# Shaping a minibinder for a family 5 glycoside hydrolase

The target is a glycoside hydrolase family 5 domain-containing protein from an uncultured Victivallis species, or possibly one domain of it: MIESNESDRPQSFRYLSPLRMDNIIYKVHMYMPVSYTHQRHQGGDAIIAYPGMIEGEQWDKAKIRETLQPVRDFQLRHNAKIYVGEFSAIIWAPGAEKYLADCIDLFEEYGWDWTYHAFREWDGWSLEHEGEGPGKIRKSGDNPRKRLLLEAFRKNRK

The starting minibinder has 63 residues: QRTNGPPFAISVTRNPELIAPYVLEELDRYGYTEDDLDEMEEEGFISPRFRRILKRGLRRIRQ

Co-folded model of the target and the binder:
């Protein structure tokens, strides 16, 4: 059985020592910045857009690349196999489709496998839903996030 | 933890055999069926190859 790495945040890879075993998958979760991807999940009224200034820093594709750099450095230093086990943005986050697109572009550039979060956990991550906030989630057969992910997958059909 | 079953999207082409056990654990936890995987492939959310690997794995887990 191949065991995944327990580190889940990109910055944790800076201090990670690789396992001395073959065929190890190192799993990472990408939700940075959490204030954007989880906005109003557990309360609050902030509306935070991407790209944009978030927590005093400009967030765009360059910032996502910087955030993932510890994982990329680890991959290159150790010839490690990387799997993005979760990445997402809550469905009411403005610019969510651009955030996801920028993430996928970098995952594909770095040769990482990935899974968009959500399993059947909650509709607030769902590609089949949209909404304006907690308690205002509805089914959506067509939305920008779904269109983005379907286009990305057309390249992965085998 | 019921959901309306949004499709999740999986791009696993580089290390499918190594990654499948992790995905299978989540699929089983959330009650995914082989029919769900067929529907996901038809909608374009997983590759035919990875779907076959996952379906084989689900059968083993559930025997």
């Amino acid at each position: 059985m191949i065991e995944s790495n327990e580190s889940d945040r990109p910055q944790s890879f800076r201090y990670l020592s690789p396992l001395r075993m073959d065929n190890i998958i190192y799993k990472v979760h990408m939700y940075m910045p959490v204030s954007y991807t989880h906005q109003r999940h557990q309360g609050g009224d902030a509306i935070i857009a991407y790209p944009g200034m978030i927590e005093g820093e400009q967030w765009d594709k360059a910032k996502i690349r910087e955030t993932l750099q510890p994982v990329r450095d680890f991959q290159l230093r150790h010839n490690a196999k990387i799997y993005v086990g979760e990445f997402s943005a809550i469905i009411w986050a403005p610019g969510a489709e651009k955030y996801l697109a920028d993430c996928i572009d970098l995952f594909e550039e770095y040769g990482w496998d990935w899974t968009y979060h959500a399993f059947r956990e909650w509709d607030g991550w769902s590609l089949e839903h949209e909404g304006e906030g907690p308690g205002k989630i509805r089914k959506s057969g067509d939305n920008p996030r779904k269109r983005l992910l379907l286009e990305a997958f057309r390249k992965n059909r085998k | 933890q019921r959901t309306n079953g949004p499709p999740f999207a999986i791009s696993v082409t580089r290390n499918p055999e190594l990654i499948a056990p992790y995905v299978l654990e989540e699929l089983d936890r959330y009650g995914y069926t082989e029919d769900d995987l067929d529907e996901m492939e038809e909608e374009g959310f997983i590759s035919p190859r990875f779907r076959r690997i996952l379906k084989r794995g689900l059968r083993r887990i559930r025997q």

The binder lays a short strand beside target residues D113 to Y116, near L149 and F153. Its first helix runs from target I25 and Y83 toward the target loop bearing F119 and R120. All structures and binding outcomes here are computational predictions, presumably reasonable guesses but not measured results.

## The strand and its flanking loops

Binder F8 rests against target T115, A118 and F119. How would you rate the predicted effect of F8->I on binding? Most likely beneficial, and this design becomes the baseline, the one that further edits build on.

I8 keeps target A118 and F119 but leaves T115, while binder Y22 gains target M1. The site may suit something smaller than an aromatic ring.

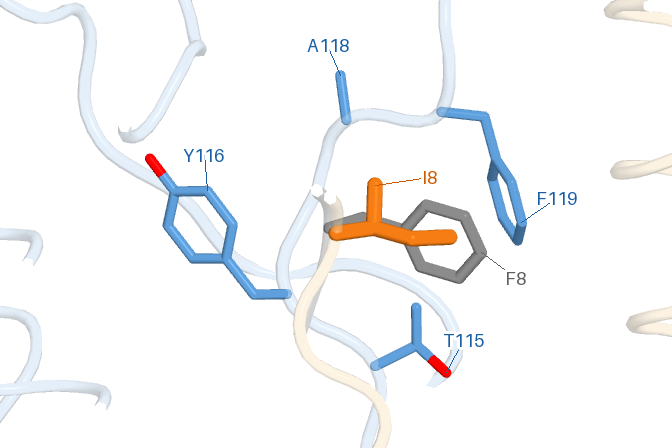
F8->I beside target T115, A118 and F119, with the old side chain gray, the new one orange and target residues blue. The close-ups each come from a single predicted structure, whose polar contacts are dashed; the text counts only contacts that most of the models share.

Binder I8 now touches target A118 and F119, while binder I10 only grazes target W114, T115 and F153. With I8->Q and I10->V together, does predicted binding drop or climb? It climbs, and both edits join the baseline.

Q8 hydrogen-bonds to target S126. V10 nestles against target W114, L149 and F153 and takes over binder A9's backbone bond with target Y116. The strand seems to settle into a better alignment, though neither edit can be credited alone.

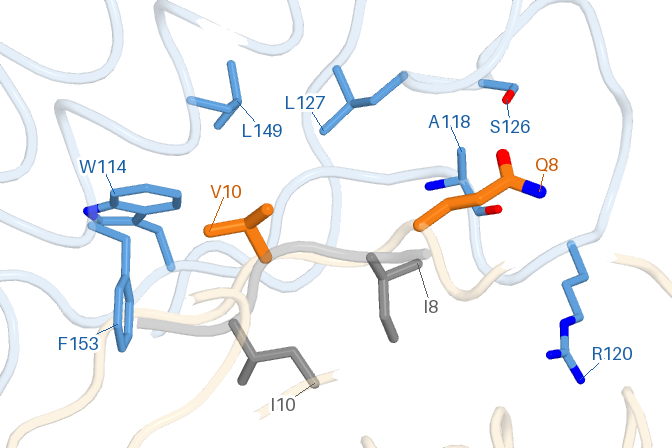
I8->Q and I10->V among target W114, A118, S126, L149 and F153.

Binder T13 touches target D113 and hydrogen-bonds to it. Which word fits the modelled binding after T13->K, stronger or weaker? Much weaker, so T13 stays.

K13 forms a salt bridge with target E108, but the strand's backbone pairing changes and binder V10 loses target W114. The new attraction may pull the strand away from a better position.

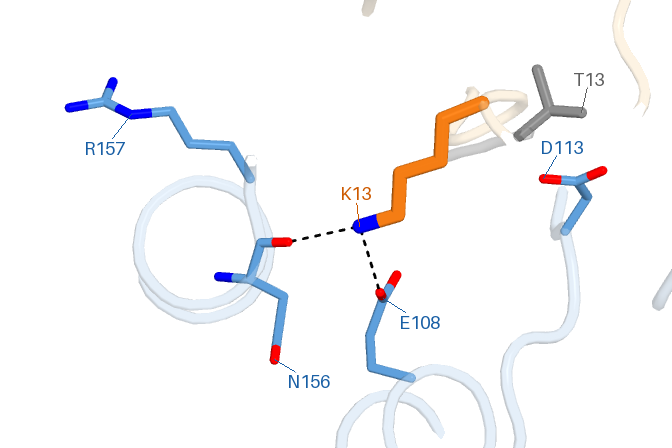
T13->K near target E108, D113 and N156.

Binder N15 lies against target I25 and K81, bonding to target D113 through both backbone and side chain. How does the N15->Y design fare against the baseline? It is predicted to fare worse, and is set aside.

Y15 keeps the packing and backbone bond but lacks the side-chain bond. A small amide probably serves this aspartate better than a bulky ring.

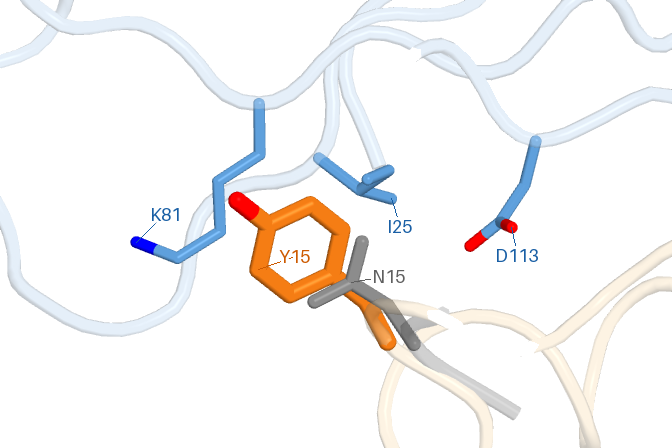
N15->Y beside target I25, K81 and D113.

Binder P6 leans on target E128. Would P6->D help or hurt the binder's grip? It is expected to weaken binding, so proline remains.

D6 hydrogen-bonds to target S126 but sits near the negative charge of target D123. Binder Q8 loses its bond to target S126, and binder G5 its bond to target R120. Repulsion or a floppier loop could be responsible.

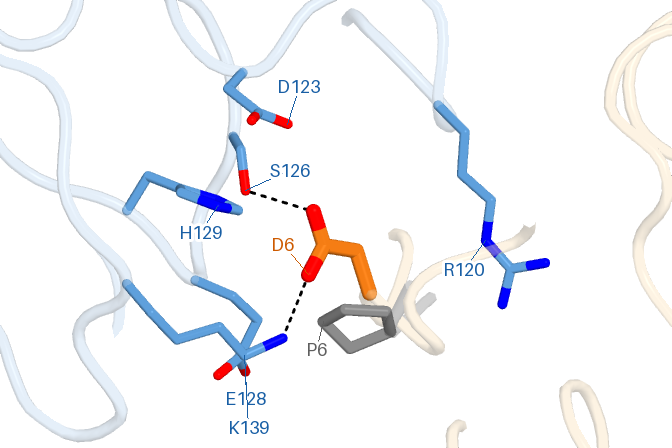
P6->D near target R120, D123, S126 and E128.

## The first helix and the outer loops

Binder A9 touches target F119, and binder Y30 covers target F119, R120 and E121. Are A9->M and Y30->F tolerated together without loss of affinity? Yes, computed affinity is about unchanged, and the baseline stays as it is.

M9 additionally reaches target T115, and F30 keeps the same neighbours. The tyrosine's hydroxyl appears dispensable, at least in this pairing.

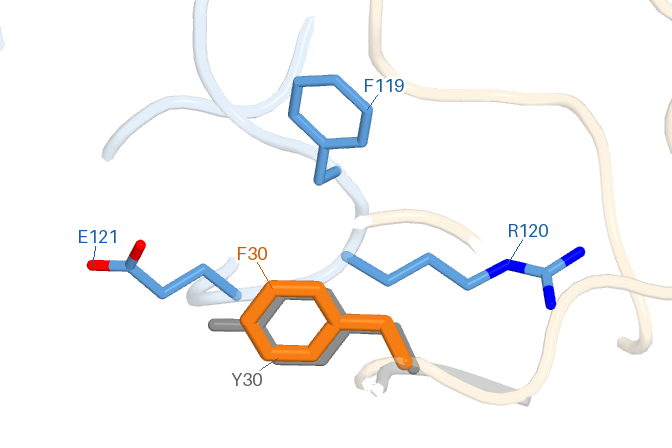
Y30->F against target F119, R120 and E121.

Binder P6 meets target E128, while binder Y22 sits among target M1, K27 and Y83. How would you rate the modelled effect of P6->F combined with Y22->H? Most likely harmful, and neither is kept.

Both new residues retain those partners, but the strand's pairing changes and binder Q8 lets go of target S126. Both designs that replace P6 lose that bond, hinting that proline's rigidity helps, although H22 may share the blame.

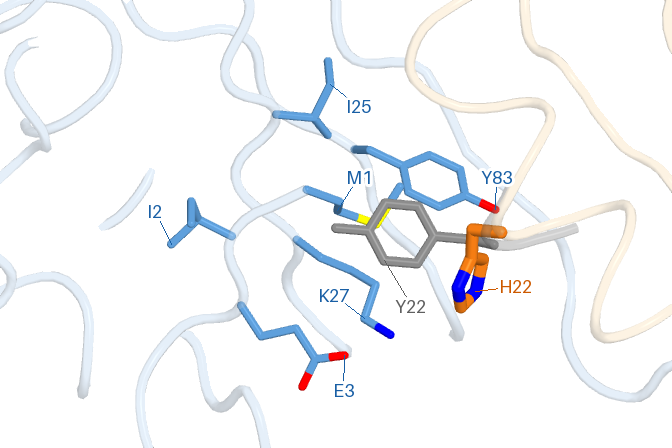
Y22->H among target M1, K27 and Y83.

Binder I46 only brushes target F153. Judge I46->G: does predicted binding climb, hold or drop? It drops, so I46 stays.

G46 is similarly peripheral, and direct contacts do not explain the result. Binder V10 loses target L149, so perhaps glycine loosens the structure supporting the strand.

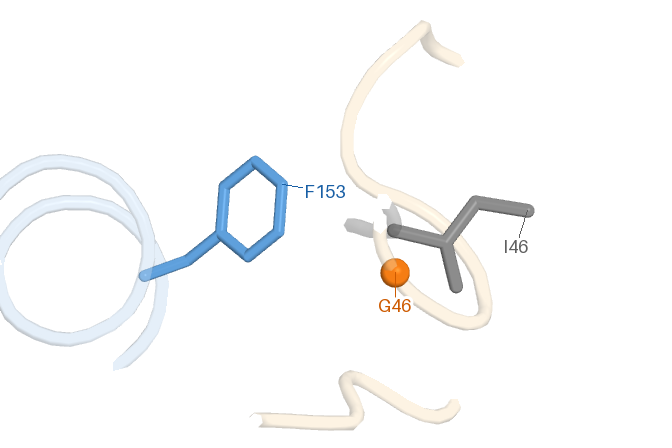
I46->G near target F153.

## Along the target's strand

Binder S11 touches target T115 and hydrogen-bonds to it. Is modelled binding stronger or weaker with S11->V? Stronger, and V11 enters the baseline.

Valine gives up the hydrogen bond but still rests on target T115, and binder I19 gains target I25. Valine's branched side chain favors an extended backbone, which may steady the strand.

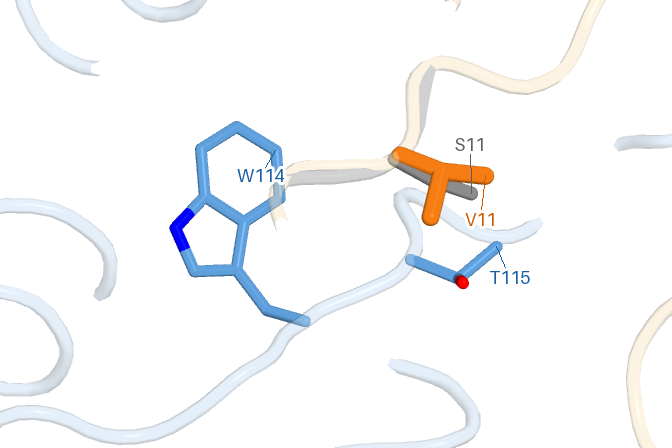
S11->V beside target W114 and T115.

Binder Q8 contacts target A118, F119 and S126, with a hydrogen bond to the serine. How does Q8->F, restoring the starting residue, compare with the baseline? It is predicted to fare far worse, so Q8 stays.

F8 trades those partners for target T115, while binder G5 and P6 lose target R120 and E128, respectively. The ring seems to displace the loop, consistent with the earlier benefit of removing it.

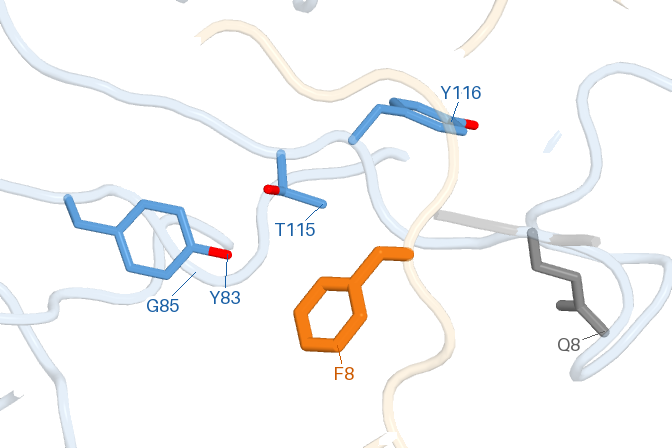
Q8->F near target Y83, T115 and Y116, with the old binder laid onto the new pose.

Binder R14 forms salt bridges with target E108 and D113 and bonds to the backbone of target W112. Binder G44 skims target L150 and F153. What would R14->I with G44->A do to the binder's grip? It is expected to weaken greatly, and both edits are discarded.

The model cannot place this binder reliably, so its contacts are unknown. Losing arginine's polar network is a plausible cause, but the alanine may also strain its loop.

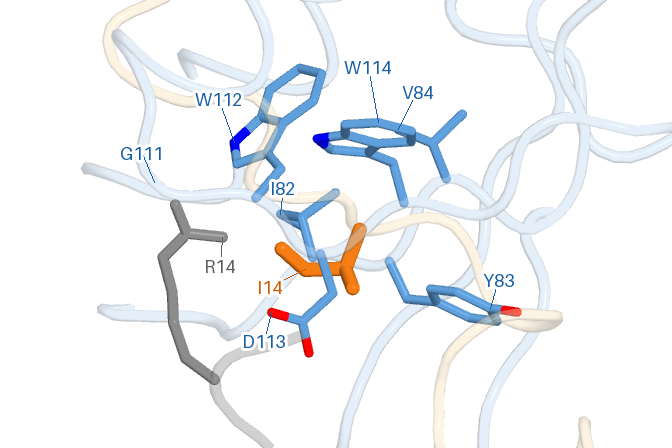
R14->I near target G111, W112 and D113, with the variant laid onto the earlier design's pose.

Binder V11 rests on target T115, while binder Y30 lies over target F119, R120 and E121, hydrogen-bonding to the last. Are V11->N and Y30->H tolerated together? No, much of the computed affinity is lost, and the baseline stands.

The binder shifts. N11 hydrogen-bonds to target E108 and N156 and pairs with the backbone of target W114, while binder H30 finds no lasting partner. The new bonds apparently cannot make up for the old arrangement, and either edit could be at fault.

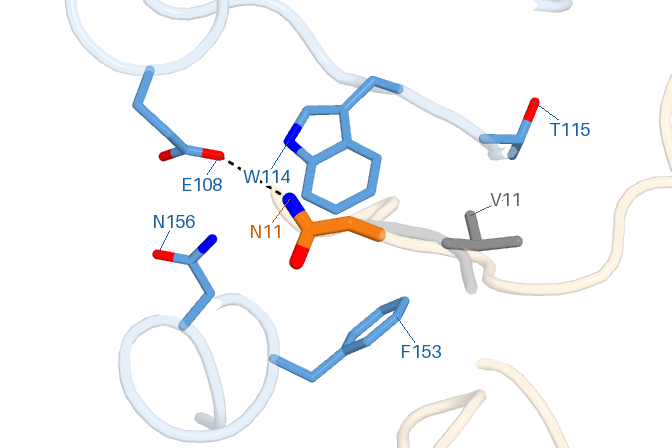
V11->N among target E108, W114, F153 and N156.

Binder T13 still offers its side-chain hydrogen bond to target D113. How would you rate the predicted effect of T13->A? Most likely neutral, and the baseline keeps threonine.

A13 hardly reaches target D113, and binder R14 loses its salt bridge to that residue. Both interactions seem expendable here, suggesting that the earlier trouble with K13 comes from adding lysine more than from removing threonine.

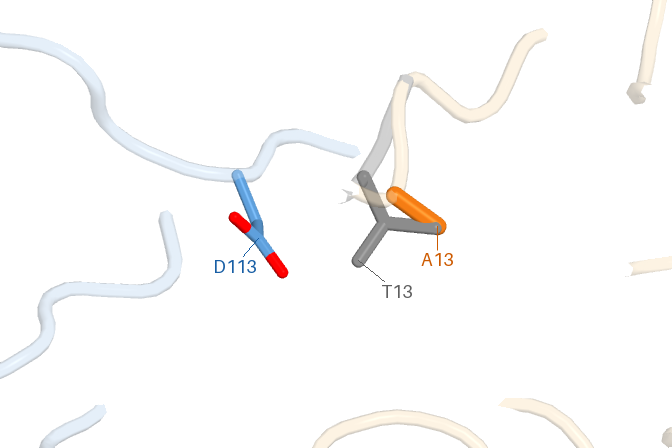
T13->A beside target D113.

## The hydrophobic patches

Binder V10 fits against target W114, L149 and F153 and pairs with the backbone of target Y116. Judge V10->A: which way does predicted binding move, if at all? It drops, so valine remains.

A10 preserves the backbone bond but loses the side-chain packing. A methyl group is probably too short to cover this nonpolar patch.

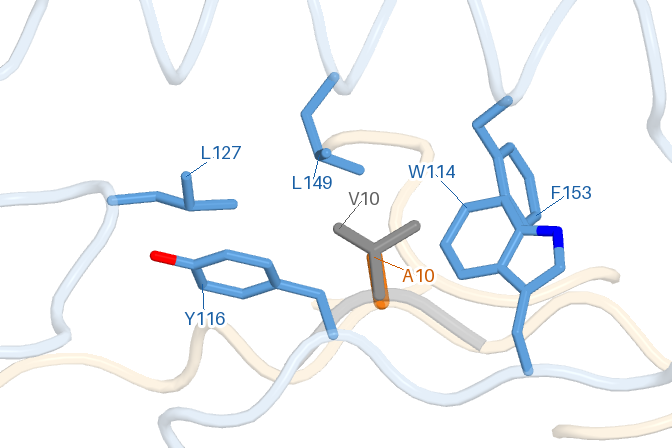
V10->A among target W114, Y116, L149 and F153.

Binder I19, on the first helix, presses against target I25 and Y83. Stronger or weaker: which describes modelled binding with I19->K? Far weaker, and the edit is dropped.

No dependable placement emerges, so there are no new contacts to read. Burying a charge against these largely nonpolar side chains is likely costly, since lysine must shed its surrounding water.

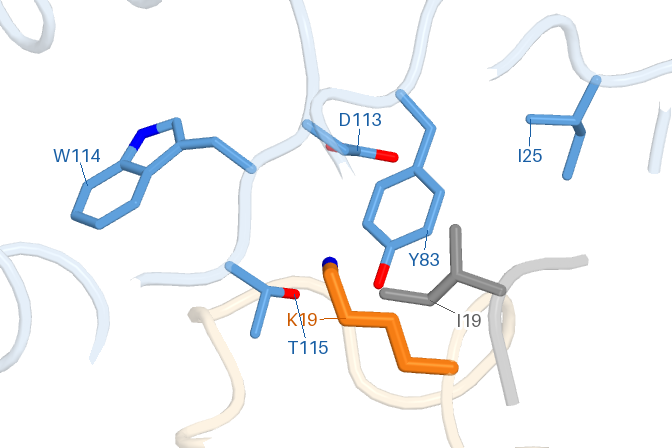
I19->K near target I25, Y83 and D113.

Binder F45 leans on target L150, while binder P48, in the third helix, has no regular target partner. How does a design with F45->L and P48->R fare against the baseline? It is predicted to fare better, and both edits are kept.

L45 only grazes target L150 and F153, and binder R48 makes no lasting contact, so their own contacts do not explain the gain. Elsewhere, binder A9, Y30 and Y32 gain backbone-mediated hydrogen bonds with target A118, R120 and F119, respectively. The pair may indirectly help the binder settle onto that loop.

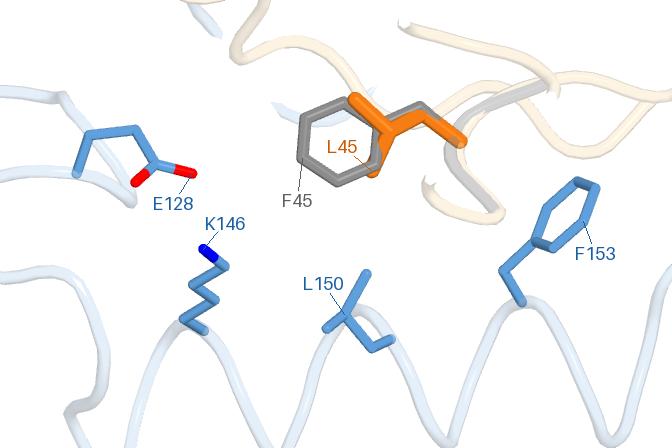
F45->L near target K146, L150 and F153.

## The whole interface

This last design is the best overall and is predicted to bind far better than the start. It carries F8->Q, I10->V, S11->V, F45->L and P48->R.

Its sequence is: QRTNGPPQAVVVTRNPELIAPYVLEELDRYGYTEDDLDEMEEEGLISRRFRRILKRGLRRIRQ

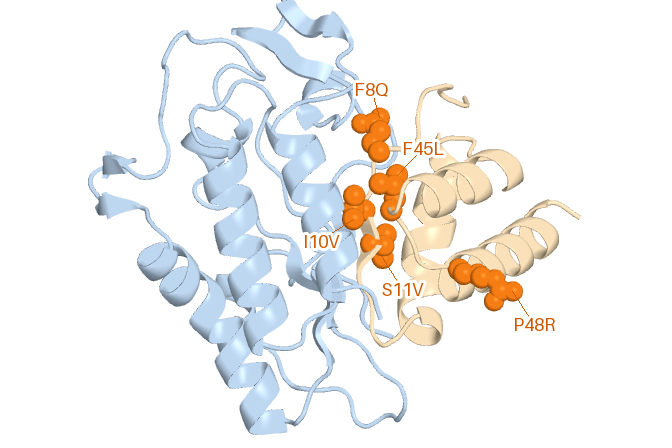
The final complex, with the target pale blue, the binder pale orange and side chains that differ from the start shown as orange spheres.

The predictions favor a binder strand paired with target W114 and Y116 and built from compact, branched residues. Valine at binder position 10 covers target W114, L149 and F153 where alanine falls short, and valine outperforms serine at 11. On either side, they favor specific polar partners: binder Q8 for target S126, binder N15 for target D113 and probably binder R14 for target E108 and W112.

Beyond the strand, they favor a hydrophobic residue at binder position 19 against target I25 and Y83, and probably tyrosine or phenylalanine at 30 over the target's R120 loop. Binder P6 and I46 are worth retaining, and L45 with R48 is supported only as a pair. Binder position 13 accepts a small residue, either threonine or alanine.

The predictions argue against lysine at binder positions 13 and 19, aromatic rings at 8 and 15, and aspartate at 6. Above all, they favor keeping the strand and its loops seated over adding a hydrogen bond or salt bridge that moves them.